# Mutating a minibinder against an AraC effector-binding domain

The target is an AraC effector-binding domain-containing protein from Alphaproteobacteria.

Target sequence: MLEFKLTNVEEQPYLYEERSCSRDPSDISATMGGAFQNVMDFLSSRQISPIQVLAVYYTYDPDRMSFRAGFTVSPDAVTKADGAVKAAVTPAGQVLTFTHVGPYSELRHSYGLMMEYIEKNGLKLGAPTWEIYVDDPQVTPPEQLKTEIFVSLA

Starting binder: NFFEKYFKQFEENEEDDKEFLEKYVDKYFPDLSEEEKDKILQMLLDILKHFPFGPFGFFLIFAVIQEYKEKNQ

Predicted starting complex, target first:
Amino acid sequence: MLEFKLTNVEEQPYLYEERSCSRDPSDISATMGGAFQNVMDFLSSRQISPIQVLAVYYTYDPDRMSFRAGFTVSPDAVTKADGAVKAAVTPAGQVLTFTHVGPYSELRHSYGLMMEYIEKNGLKLGAPTWEIYVDDPQVTPPEQLKTEIFVSLA
Amino acid sequence: NFFEKYFKQFEENEEDDKEFLEKYVDKYFPDLSEEEKDKILQMLLDILKHFPFGPFGFFLIFAVIQEYKEKNQ
Repeated sequence: MLEFKLTNVEEQPYLYEERSCSRDPSDISATMGGAFQNVMDFLSSRQISPIQVLAVYYTYDPDRMSFRAGFTVSPDAVTKADGAVKAAVTPAGQVLTFTHVGPYSELRHSYGLMMEYIEKNGLKLGAPTWEIYVDDPQVTPPEQLKTEIFVSLA
Repeated sequence: NFFEKYFKQFEENEEDDKEFLEKYVDKYFPDLSEEEKDKILQMLLDILKHFPFGPFGFFLIFAVIQEYKEKNQ
């Protein structure tokens, strides 16, 4: 059973690359993968330690997918942003949170349950929404993968 | 690319999406014929196919539901 909580969170600094792509699933997967790899290569070249893998979604557009792909880092690492790799913080304050446990292919269904919760409780979806991918999918059975979701409200 | 394999696991499972969406079609479009419900179901499946990541698929689905409710009050 999926549990939704209103939680006060602190800012988390991250380094990222922003990309947009077509809505073709293969293009989306390749573009996200490339962005994460580019940021990881950047972090390695600058000897910056990644803390958590995250994706951040600010906007929605019926014609394309836009996202930020990156990693949370220590606060002092944000000044090392350069070129295509940018720095930001996740919002502080009250957000809606939940943890999806299971295959990534089912995560969109958890967003359906989230939208039901938002409607039932008179809330409004804001921006951004961010996902933290807790477990390594290469060594974690799909049914045990944890994804932590944080949703800004309007 | 390691990250590409990582995100391929987000790829569509149409049969699972269909089962999940059928409950929304029945709940939010109860007065439509079975033919009309099937047309709505295909539209909702198309939305999820093209917005597989983040909250936007279901955000758009609920926008469709709200527009329907407003027109049929």

All structures and binding outcomes here are computed predictions, with no measurements behind them.

## 1. Position 12

Imagine changing only E to P at position 12 of the starting binder. How would its affinity compare?

Predicted affinity is higher, making this the current lead. In a binder loop, E12 only grazes target R108, whereas P12 rests against target P25 and R108. Proline may help by stiffening the loop.

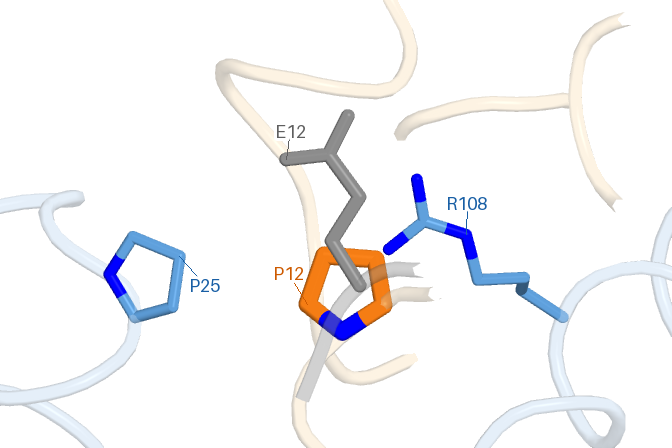
E to P at position 12, with the old side chain gray, the new one orange, and target P25 and R108 blue. Throughout, dashed lines are the polar contacts of just the one model drawn; some don't hold up in repeat predictions, and the text doesn't count them.

## 2. Position 16

What is D to K at position 16 likely to do to binding?

It is predicted to enhance it, and the mutation stays. In the binder's second helix, D16 sits near the negatively charged target E106. K16 only brushes target E106 and H109, so relief of repulsion is the likely benefit.

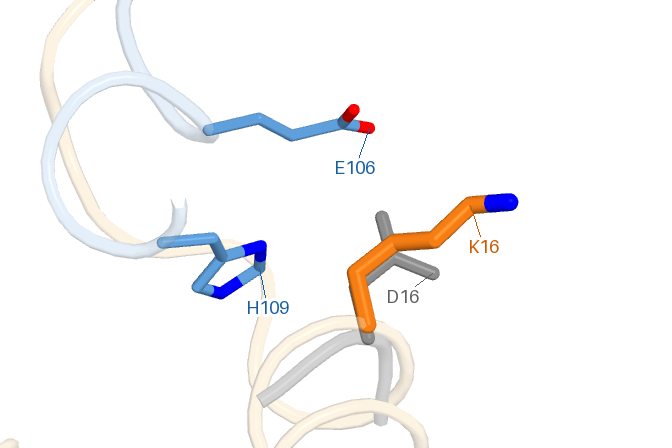
D to K at position 16, beside target E106 and H109.

## 3. Positions 24 and 56

Do Y to L at position 24 and F to P at position 56 make a poorer binder?

Yes, a far poorer one in prediction, so both are dropped. In the current lead, Y24 meets target G112 and E116, while F56 lies against target Y57, T59 and Y60. The variant cannot be placed reliably. Losing either aromatic ring could be responsible.

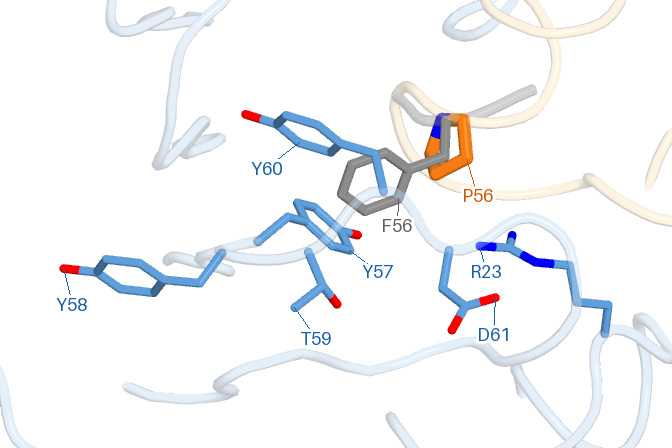
F to P at position 56, with target Y57, T59 and Y60.

## 4. Positions 6 and 51

With Y to F at position 6 and F to N at position 51, does binding drop?

No, predicted binding climbs, and both carry forward. Binder F6 keeps the tyrosine's contacts with target Y104, Y133 and P137. Binder position 51 trades ring contacts with target R23 and Y60 for a hydrogen bond to R23. Neither mutation can be credited alone.

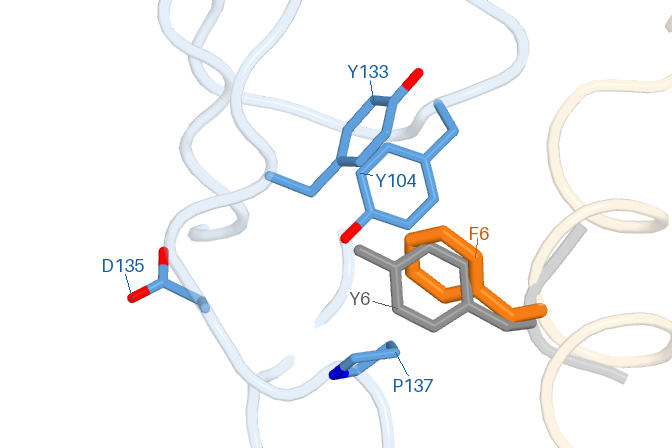
Y to F at position 6, among target Y104, Y133 and P137.

## 5. Positions 24 and 51

How does a variant with Y to F at position 24 and N to F at position 51 stack up?

Roughly level in predicted binding, so the current lead stands. Binder F24 touches target G112 and E116 but loses the hydrogen bonds to them. Binder F51 swaps its hydrogen bond for packing against target R23 and Y60. These bonds may be dispensable, or the effects may cancel.

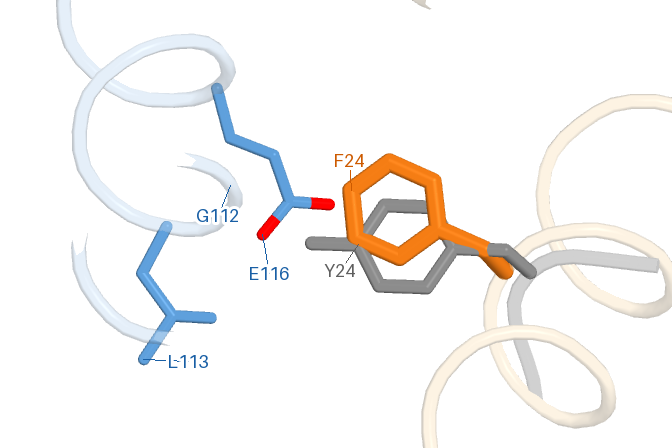
Y to F at position 24, near target G112 and E116.

## 6. Position 11

Suppose the only mutation is E to A at position 11. How would affinity compare?

Computed affinity is roughly unchanged, and the binder keeps E11. This loop residue skims target S105, and alanine skims S105 and R108, suggesting that neither side chain contributes much.

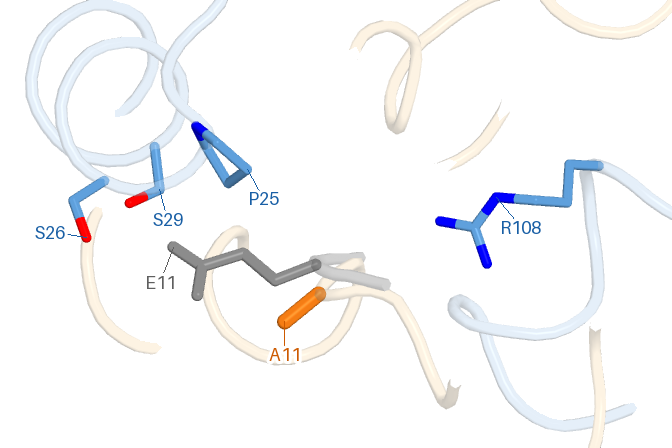
E to A at position 11, with target P25, S29 and R108.

## 7. Positions 10 and 48

What are F to I at position 10 and L to M at position 48 likely to do?

They greatly diminish predicted binding, and neither is kept. Binder F10 lies against target Y104 and Y133, whereas I10 meets target P25, I28 and S29. Binder M48 retains target R108, adding a backbone hydrogen bond to it and contact with target H109. Lost aromatic packing is a plausible but unisolated cause.

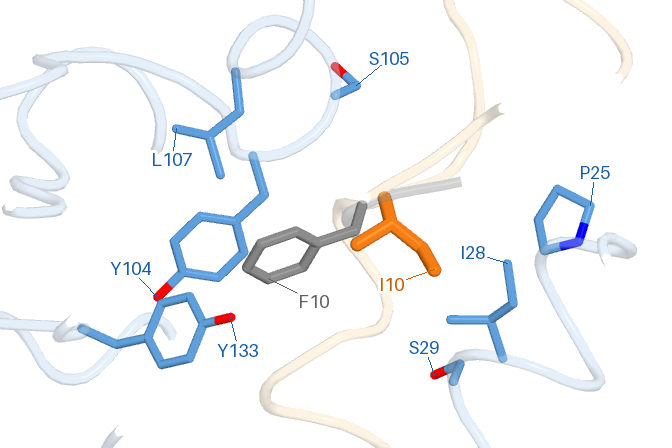
F to I at position 10, with target P25, I28, Y104 and Y133.

## 8. Positions 6 and 10

Is a variant with F to W at position 6 and F to Y at position 10 a poorer binder?

Yes, it is modelled as much poorer and is discarded. Both binder phenylalanines touch target Y104 and Y133. W6 leaves Y104 and reaches target V53, D135 and D136, while Y10 moves to target S105. The binder shifts, perhaps because this site cannot fit the larger pair.

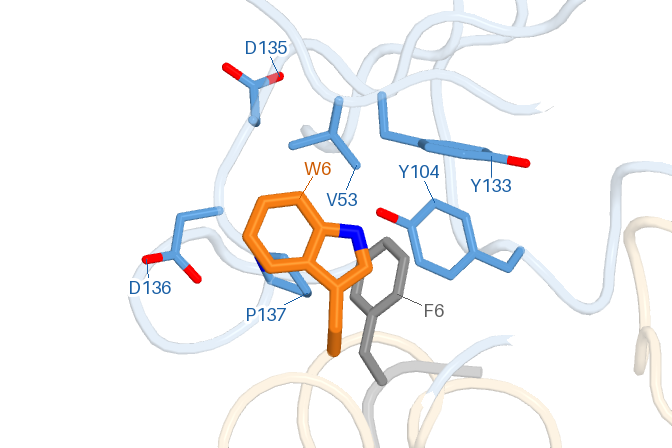
F to W at position 6, among target V53, Y104, Y133 and P137.

## 9. Position 48

Consider L to E at position 48. Does binding drop?

Yes, predicted binding drops, so L48 remains in the binder's third helix. Both side chains lie against target R108, but glutamate forms no salt bridge with it. Leucine may better suit the arginine's hydrocarbon stem.

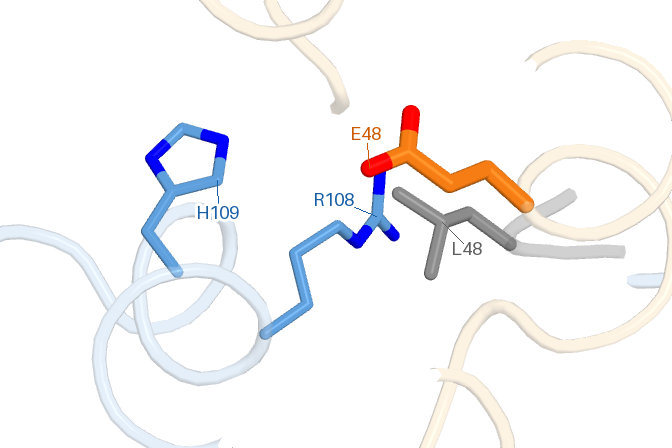
L to E at position 48, beside target R108 and H109.

## 10. Positions 48 and 62

How do L to F at position 48 and F to L at position 62 fare against the current lead?

They fall behind in computed binding and are set aside. Binder F48 adds target H109 and a backbone hydrogen bond to target R108, which binder F58 stops touching. Binder L62 keeps target M115 but loses E116. Either mutation could carry the cost.

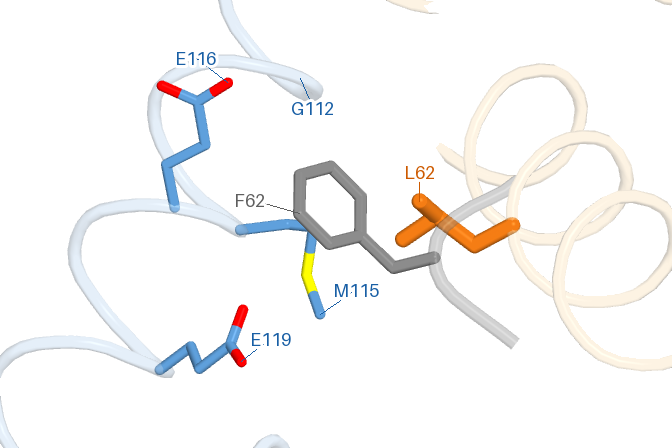
F to L at position 62, near target M115 and E116.

## 11. Positions 11 and 54

Picture E to D at position 11 with G to E at position 54. How would affinity compare?

Predicted affinity is far lower, and neither stays. Binder position 11 remains peripheral. Binder G54 lightly touches target Y57, Y111 and E131, while E54 presses against Y57 and forms a salt bridge with target R23. Binder F56 loses target Y57 and binder L60 loses target Y60, suggesting that the added side chain disturbs nearby packing.

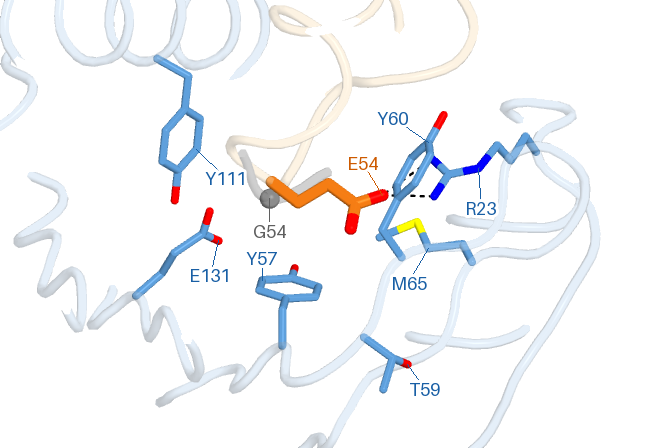
G to E at position 54, with target R23, Y57 and E131.

## 12. Positions 2 and 58

What might F to Y at position 2 and F to Q at position 58 do to binding?

They are expected to enhance it, and both join the current lead. Binder Y2 keeps target Q138 and adds a hydrogen bond to target D136. Binder Q58 keeps target Y111 and G112, replacing packing against target R108 with a hydrogen bond to its backbone. Either new bond could help.

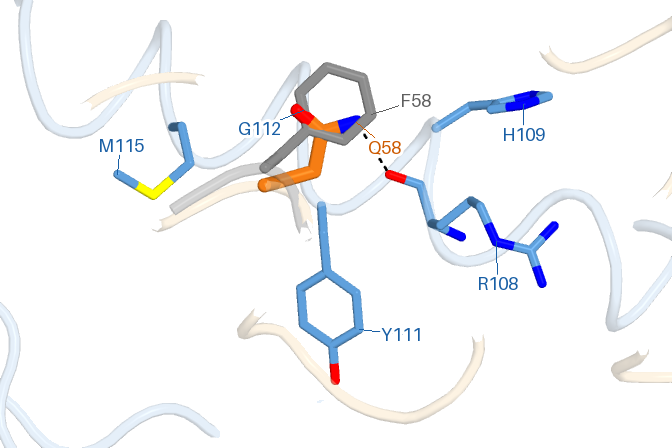
F to Q at position 58, beside target R108, Y111 and G112.

## 13. Positions 7 and 58

Do F to M at position 7 and Q to M at position 58 give a poorer binder?

No, a better one by prediction, and both are adopted. Binder M7 keeps target M32 and F36, gains G33, and leaves S29 and Y133. Binder M58 retains target Y111 and G112 without glutamine's hydrogen bond. Elsewhere, binder F6 reaches target F36, and binder K16 pairs with target E106. Flexible methionines may let the helices settle better.

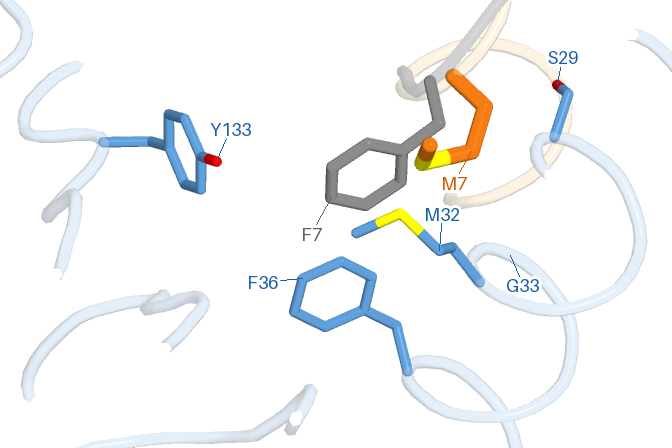
F to M at position 7, among target M32, G33 and F36.

## 14. Position 9

Take Q to G at position 9. Does binding drop?

No, modelled binding holds steady, and the current lead keeps Q9. Glycine gives up contacts with target Y104 and P137 but gains a hydrogen bond between its backbone and that of target S105, which may compensate.

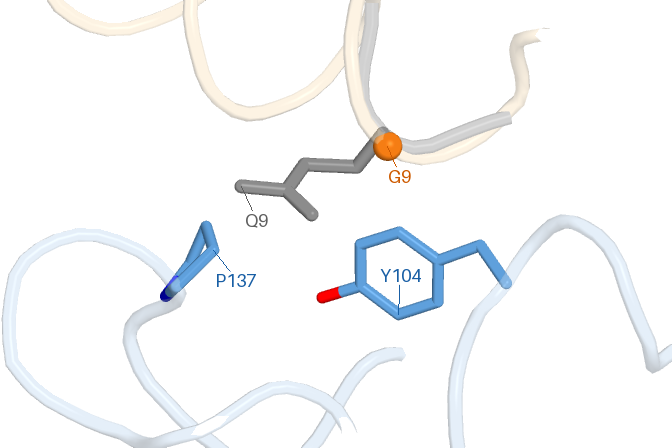
Q to G at position 9, near target Y104 and P137.

## 15. Positions 48 and 60

Where do L to K at position 48 and L to M at position 60 leave the binder?

Far behind the current lead in predicted binding, so both are dropped. Binder M60 touches target Y60, as leucine does. Binder K48 still lies against target R108 but brings positive charge close to it, making repulsion the likelier explanation.

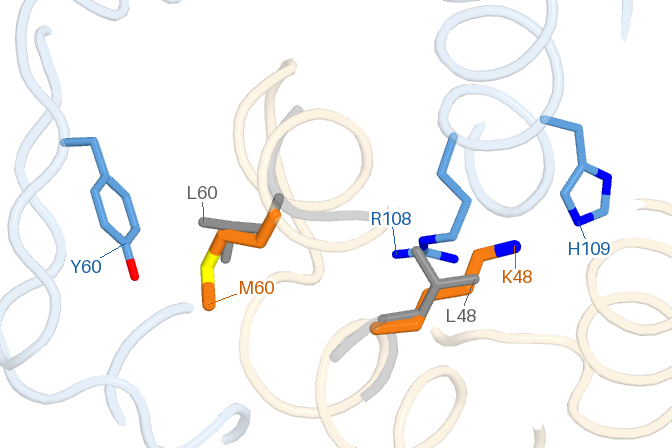
L to K at position 48 and L to M at position 60, with target Y60, R108 and H109.

## 16. Position 27

Imagine changing only K to E at position 27. How would affinity compare?

Predicted affinity is comparable, and K27 stays. Binder K27 forms a salt bridge with target E116, whereas E27 makes no lasting contact. The contacts do not explain why this loss is tolerated.

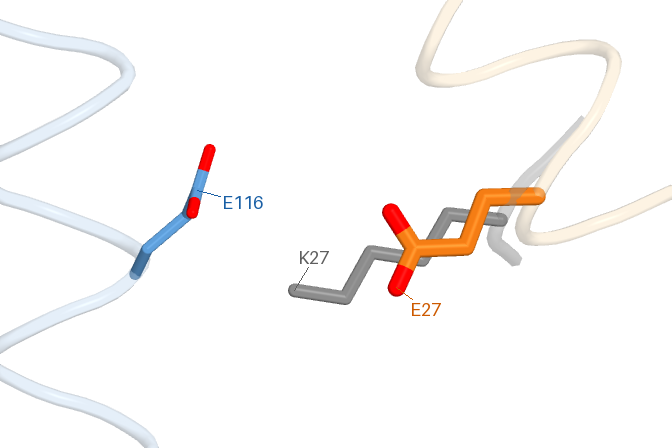
K to E at position 27, with target E116.

## What the predictions favor

The best design overall comes from variant 13 and is predicted to bind far better than the start. It carries Y2, F6, M7, P12, K16, N51 and M58.

Final sequence: NYFEKFMKQFEPNEEKDKEFLEKYVDKYFPDLSEEEKDKILQMLLDILKHNPFGPFGMFLIFAVIQEYKEKNQ

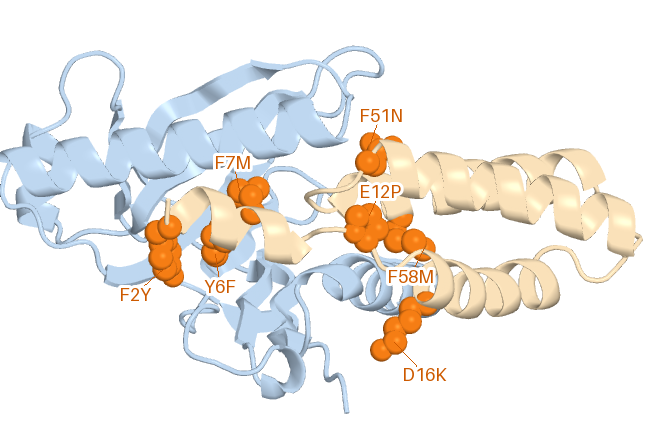
The final complex, with the target pale blue, the binder pale orange, and side chains that differ from the start as orange spheres.

The predictions favor a nonpolar face on the binder's first helix: F3 and M7 against target F36, and F6 and F10 against target Y104 and Y133. Binder P52, F53, P55, F56, M58, F59 and F62 form another nonpolar surface, though most were never varied. Leucine is the best option tried at binder position 48, against target R108.

Around these surfaces, they favor proline at binder position 12 and lysine over aspartate at 16. The hydrogen-bonding Y2 and N51 fit too, though neither was tested alone. Binder positions 9, 11 and 27 each tolerate a substitution.

They disfavor charge at binder position 48. On the less certain evidence of paired mutations, they also disfavor replacing F10, enlarging F6 to tryptophan, putting glutamate at 54, or removing the aromatic rings at 24, 56 and 62.